Shaping a minibinder for Incilarin A

The site on Incilarin A, from Haliotis, poses a mixed chemical problem. Acidic side chains on a helix lie near loops bearing leucines, a tyrosine, arginines and aspartates, so a binder must cover greasy patches while leaving polar groups with partners. All structures and binding effects described here are computed, not measured.

Target: MKYIVLIEIYIVYLSRAQVFGDCLDEWTSYAGSCYALVDAPETWAGAAEICERFGGYLVEITSSDENDFVKRFVKARGNANVWTGGSDLLSAGHWRWLYSRDIITYFEWASGEPEMVSTDRCIQLWSEKAFSWDDTPCDDENAFVCETGTDGPDIVG

Starting binder: SLVDEIIKVIEELEDAFNKGDKELTEELEKKLEKLLEEFEEKGKGDPDGISDLKRIREKLESVNIDPYYKVAFKYMVSKYEREFSQ

Predicted structure:
């Protein structure tokens, strides 16, 4: 299982490299955080769990500067749609980040989004719309971006 | 104790989820979220805080509940583990 092996490699690699406050070689530093794209299709909950095993979380985009960075980051690495950590699963129509549990206040919805249909609860970066934001069924499978602090994932012993 | 209450609610949540009792499941999910928020506040500075979080994580990993809520609660635990380790 090719993508499971890649995930195992990332977990081991991340655990060993978090020692000195810089991002791991496979992670990209921006503004006090580290980012990694996982180009393996997962449901939103599955993607969130994988990021958690890395010691991080699904990306939380809280400013236009961060949004511009993340869009460049994912565009450089492919054309798949990409999960973020945003959803309205706890309260319909009320968007919240999974890790911080903050109410989302910065958005870059694609034209006509969010769709206001009851089945579209998770925020993806939509490759066909220049990675602007879209709400889509959380059971769809996408690539995803994990985020951590600049010291990398914690090794909890 | 608060951690014992959290563990008990997780067990009740699994039971309600397995029975398909949607109304009780939603009630218990909200209750668990509030208890975990309380745990963040009260467990900070408690010498048992880290070991209690480990117990909560182990219980969450062992239960059959809604995958979204399972990962949401695990994220809360992970955040608290980082906070309590600082």

The 86-residue binder meets the target mainly through helix 4, with some help from helices 2 and 3. Each step makes substitutions in the template, the best design so far, and is judged against it.

Q: Does K79→Y, in helix 4, do anything to predicted binding?

A: Yes, it strengthens it. Lysine lies against target Y99, whereas tyrosine rests on target S100 and R101, plausibly offering the arginine a broad aromatic face. Binder E33 trades its salt bridge with R101 for contact with target L90. Y79 enters the template.

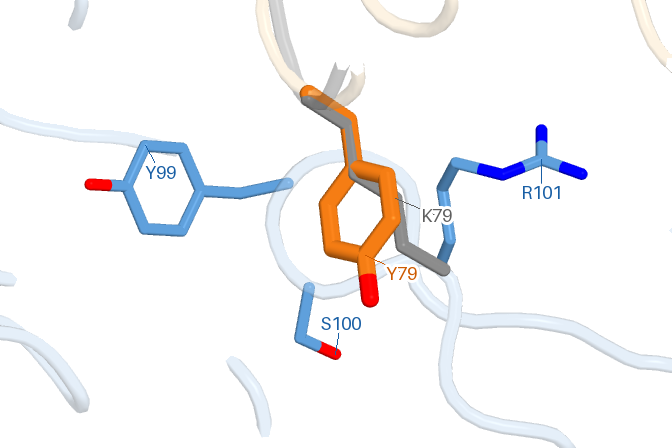
K79→Y near target Y99, S100 and R101, with the old side chain gray, the new one orange and target residues blue. In every panel, a dashed line is a polar contact in that particular model; the description keeps to bonds found in a majority of the models.

Q: Is the variant with Y75→F and Y79→D, both in helix 4, a stronger or weaker predicted binder than the template?

A: A much weaker one. Phenylalanine still touches target L98 and Y99 but lacks the hydroxyl that bonds to the backbone of target A48. Aspartate hydrogen-bonds to Y99 but gives up the contacts with target S100 and R101. The binder shifts, and either substitution could be responsible.

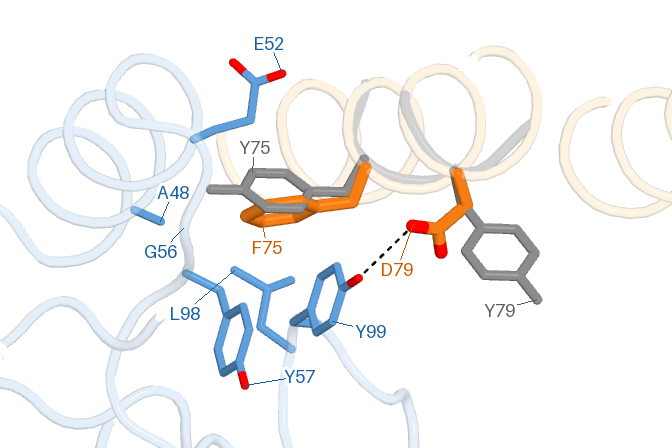
Y75→F and Y79→D with target A48, E52, Y57, L98 and Y99.

Q: How do E33→A in helix 2 and R82→M in helix 4 together affect complex formation?

A: It is predicted to be strongly disfavoured. Alanine hardly reaches target L90, which glutamate touches. Methionine loses arginine's contact with target Y99 and its hydrogen bond to that residue's backbone. This step cannot separate the losses.

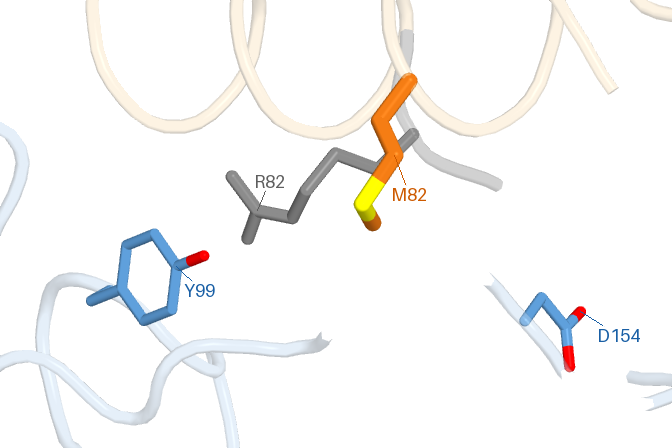
R82→M with target Y99 and D154.

Q: What happens to affinity with E37→F in helix 2 and Y80→R in helix 4?

A: Predicted affinity falls sharply. Both original residues only graze target R101, and neither replacement keeps a lasting contact. Binder Y79 and R82 lose interactions too. Removing an acid and adding a base near R101 may be unfavourable, though neither is tested alone.

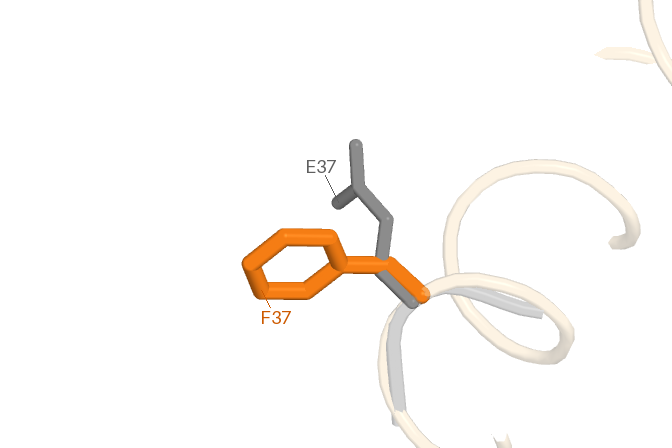
E37→F, with no target residue near enough to draw.

Q: I'm curious whether E33→W leaves the target bound more firmly than the template does.

A: No, less firmly, by prediction. Glutamate touches target L90, but tryptophan finds no stable contact. A greasier side chain apparently gains nothing here unless its shape lets it settle against the leucine.

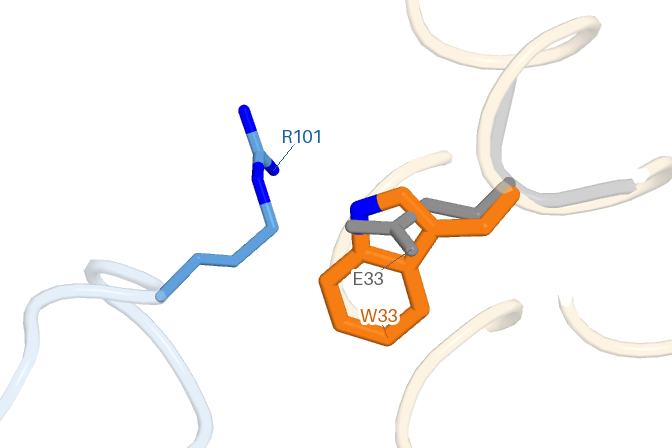
E33→W with target R101.

Q: Is K74→M, in helix 4, predicted to improve on the template?

A: No, it is a step backward. Lysine forms a salt bridge with target E49. Methionine is similar in length but uncharged and makes no lasting contact, so the charge is probably what counts.

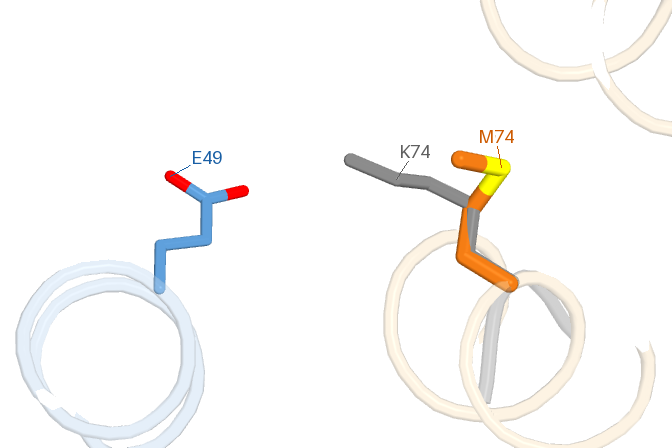
K74→M with target E49.

Q: Does R82→V alter predicted binding at all?

A: Yes, it weakens it. Short, nonpolar valine only brushes target Y99 and cannot supply arginine's hydrogen bond to its backbone. Binder E33 and A72 also lose touch with target L90, suggesting effects beyond this end of helix 4.

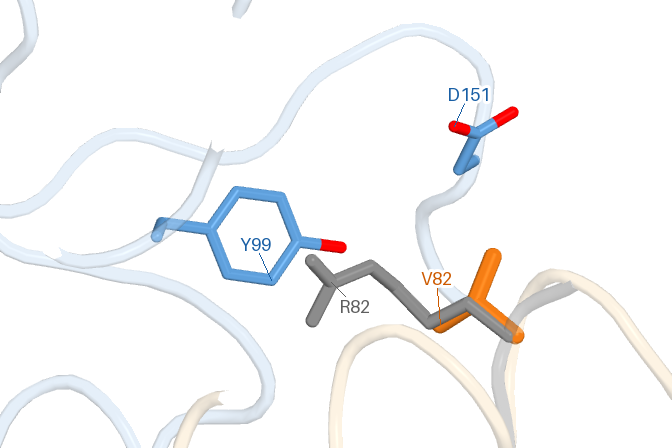
R82→V with target Y99 and D151.

Q: Which better describes the Y75→L variant, a stronger or a weaker binder than the template?

A: A far weaker one, as modelled. No reliable bound arrangement emerges, so leucine's contacts are unknown. Tyrosine lies against target L98 and Y99 while bonding to the backbone of target A48, a double role that leucine, without ring or hydroxyl, is unlikely to fill.

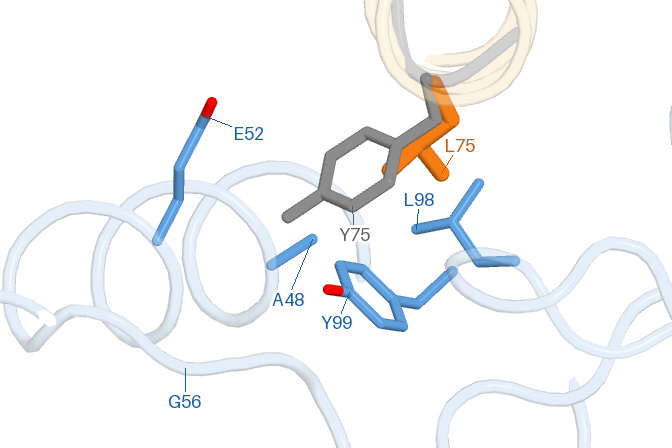
Y75→L with target A48, E52, L98 and Y99.

Q: What does Y80→W do to complex formation?

A: It is predicted to be heavily disfavoured. Tyrosine only skims target R101, and tryptophan has no persistent contact with the target. So small a contact change does not explain so large a loss.

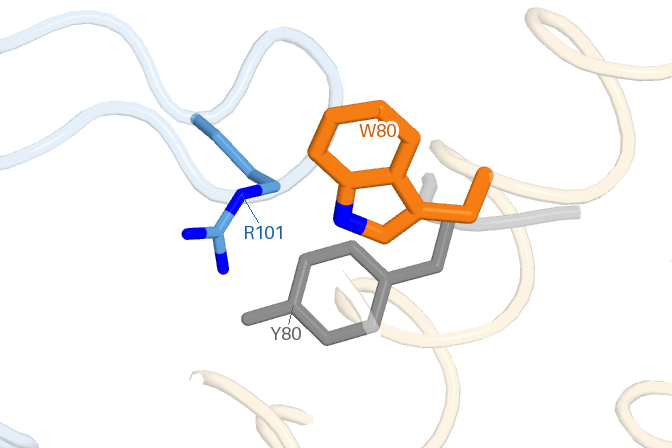
Y80→W with target R101.

Q: How does P67→L, in helix 4, affect affinity?

A: Computed affinity drops steeply, and the binder has no dependable placement. Proline's light touch on target A45 hardly accounts for that. Its rigid ring may instead help shape the start of the helix.

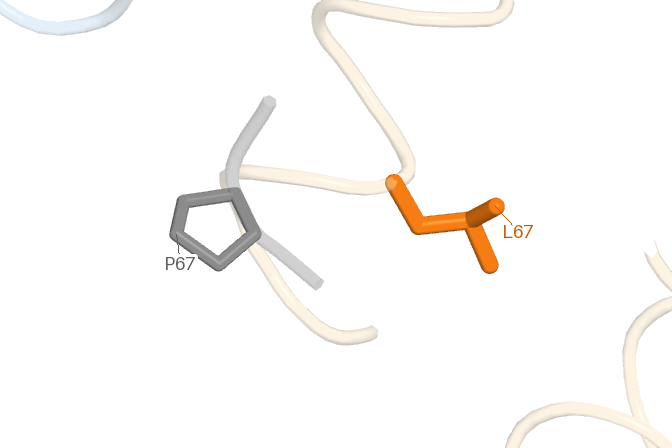
P67→L, with no target residue within drawing range.

Q: Does F73→R, in helix 4, leave the target held more firmly?

A: No, much less firmly in the prediction, with no trustworthy bound structure. Phenylalanine rests against target L90. Arginine would put a charge beside that leucine, probably spoiling a hydrophobic contact.

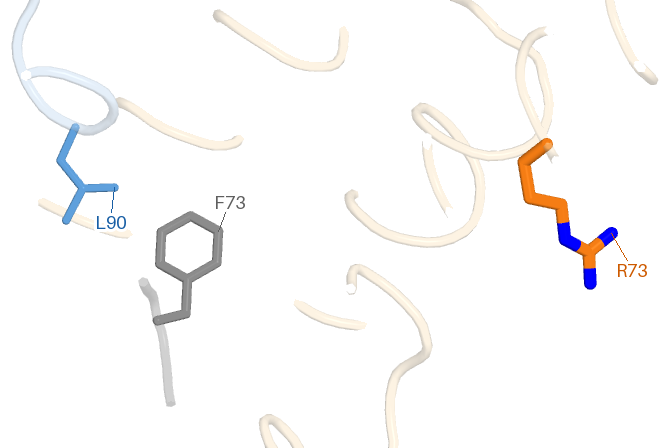
F73→R with target L90.

Q: Would you expect R82→W to improve on the template?

A: No, it is predicted to be a long step backward, and the complex becomes uncertain. Arginine both touches target Y99 and bonds to its backbone. Bulky, rigid tryptophan presumably cannot reproduce that geometry.

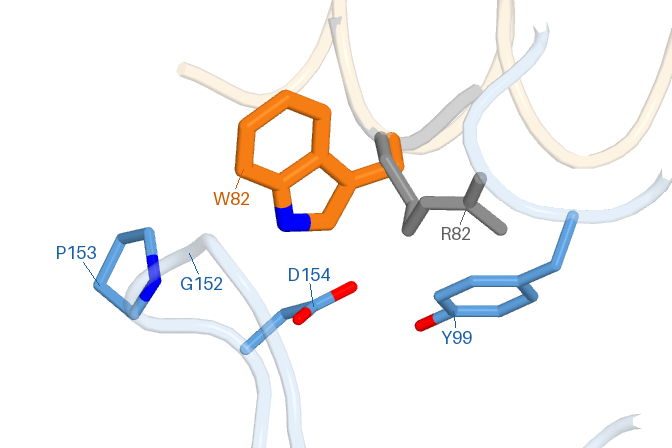
R82→W with target Y99, G152, P153 and D154.

Q: Does R82→K make any difference to predicted binding?

A: Yes, it weakens it. Lysine keeps the charge but lies against target D154, abandoning target Y99 and its backbone. Charge alone therefore seems insufficient: arginine's reach and flat, hydrogen-bonding tip probably matter.

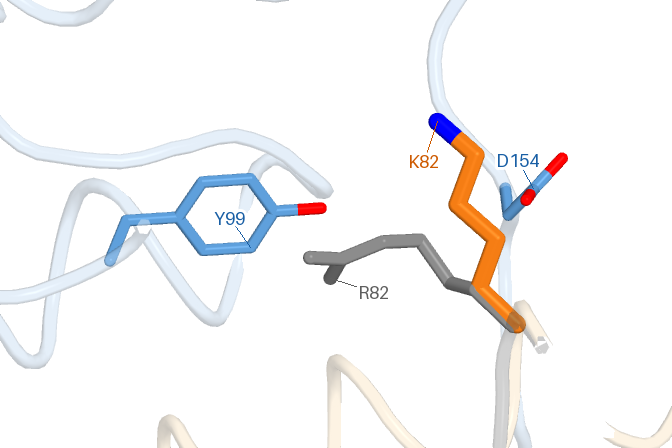
R82→K with target Y99 and D154.

Q: Is the variant with Y69→K, in helix 4, a stronger or a weaker binder than the template?

A: A stronger one, by prediction. Tyrosine touches target L89 and L90 and bonds to the L89 backbone. Lysine stays against L89 and adds a salt bridge with target D120. Its greasy stem and charged tip seem to suit this border between leucine and acid. K69 joins Y79 in the template.

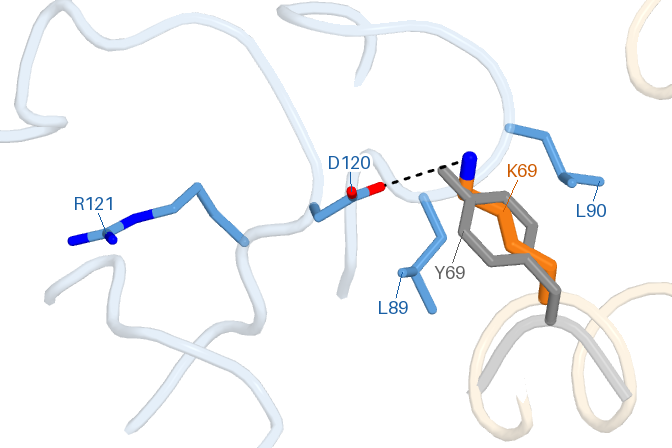
Y69→K with target L89, L90, D120 and R121.

Q: What is the effect of Y75→M with Y79→F on complex formation?

A: It is predicted to be greatly disfavoured, with no credible docking to inspect. Methionine cannot make tyrosine's hydrogen bond to target A48, while phenylalanine removes the hydroxyl from the ring beside target S100 and R101. The earlier Y75→L result casts suspicion on position 75, but Y79→F may contribute.

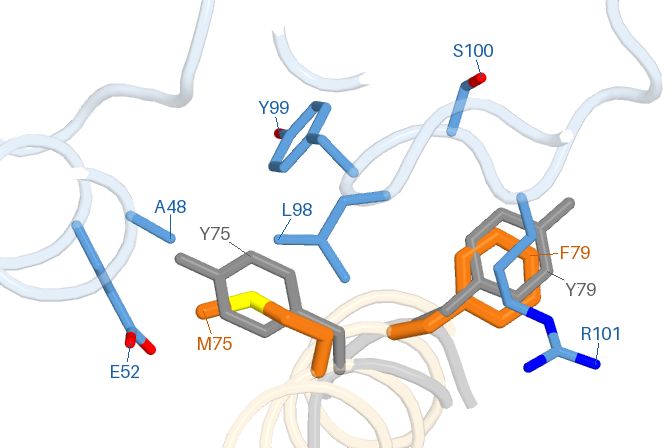
Y75→M and Y79→F with target A48, L98, Y99, S100 and R101.

Q: How does affinity respond to A72→H, in helix 4?

A: Predicted affinity decreases greatly, and the binder's position is unresolved. Alanine sits against target L90, probably in a space too tight and too greasy for a polar ring.

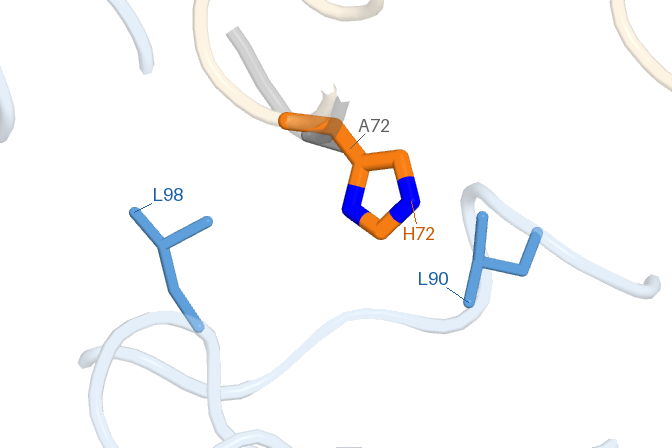
A72→H with target L90 and L98.

Q: I wonder whether Y68→H, in helix 4, leaves the target bound more firmly.

A: Yes, more firmly, as computed. Tyrosine contacts target T43, A45, L89, C138 and D139. Histidine exchanges T43 for W44 and adds hydrogen bonds to D139 and the backbones of A45 and C138. The smaller ring's nitrogens appear well matched to this polar niche. Binder V71 and K74 also regain contact with target E49, and H68 is carried forward.

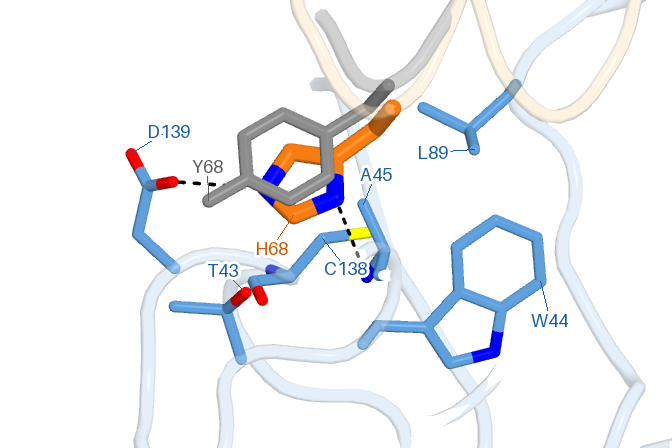
Y68→H with target T43, W44, A45, L89, C138 and D139.

Q: Are E33→Y in helix 2 and E81→I in helix 4 together predicted to improve on the template?

A: Yes, they are an improvement, and both are kept. Tyrosine touches target L90, as glutamate does, perhaps covering it better and settling where tryptophan does not. Position 81 has no consistent target contact before or after. The contacts do not explain the gain, and neither substitution can claim it alone.

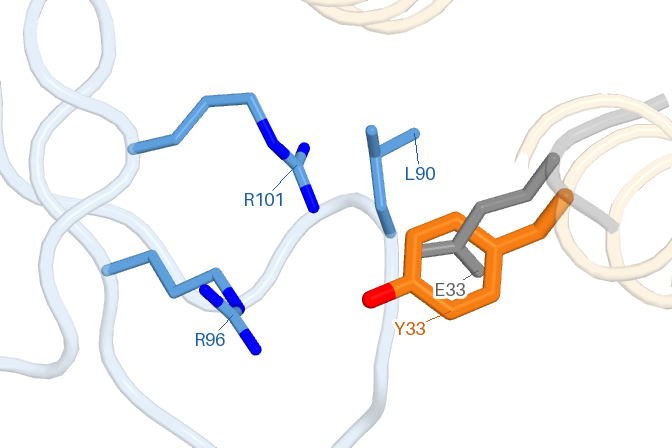
E33→Y with target L90, R96 and R101.

The best design overall carries E33→Y, Y68→H, Y69→K, K79→Y and E81→I. It is predicted to bind far better than the starting binder, with a confidently modelled interface.

Final binder: SLVDEIIKVIEELEDAFNKGDKELTEELEKKLYKLLEEFEEKGKGDPDGISDLKRIREKLESVNIDPHKKVAFKYMVSYYIREFSQ

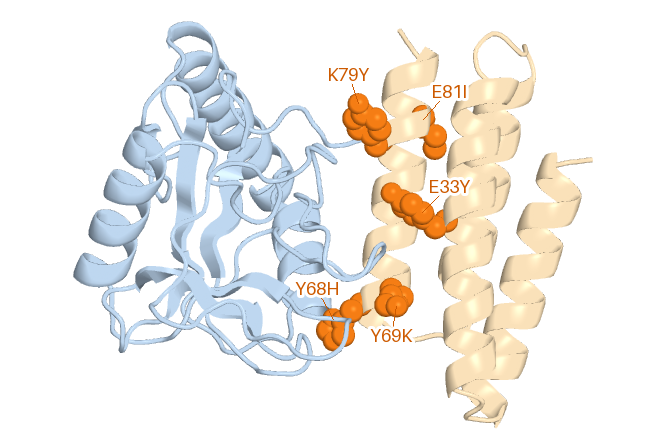
The final complex, with the target pale blue, the binder pale orange and side chains that differ from the start as orange spheres.

The predictions favour a binder whose helix 4 combines close nonpolar fit with well-placed polar groups. Binder position 68 does best with histidine, bonding to target A45, C138 and D139. Lysines at 69 and 74 pair with target D120 and E49. Around target L90, the favoured arrangement is a small A72 and an aromatic F73, supported by binder M76 and Y33, with V71 nearby against target W44, A45 and L98. Tyrosine at 75 links target A48 to L98 and Y99, tyrosine at 79 covers target S100 and R101, and arginine at 82 reaches the backbone of target Y99.

The predictions argue against polar bulk at binder position 72, charge at 73, losing the charge at 74, tryptophan at 33, and every replacement tried for Y75 or R82, even lysine for the arginine. They also favour leaving binder P67 and Y80 alone, since a residue that scarcely meets the target can still be costly to change.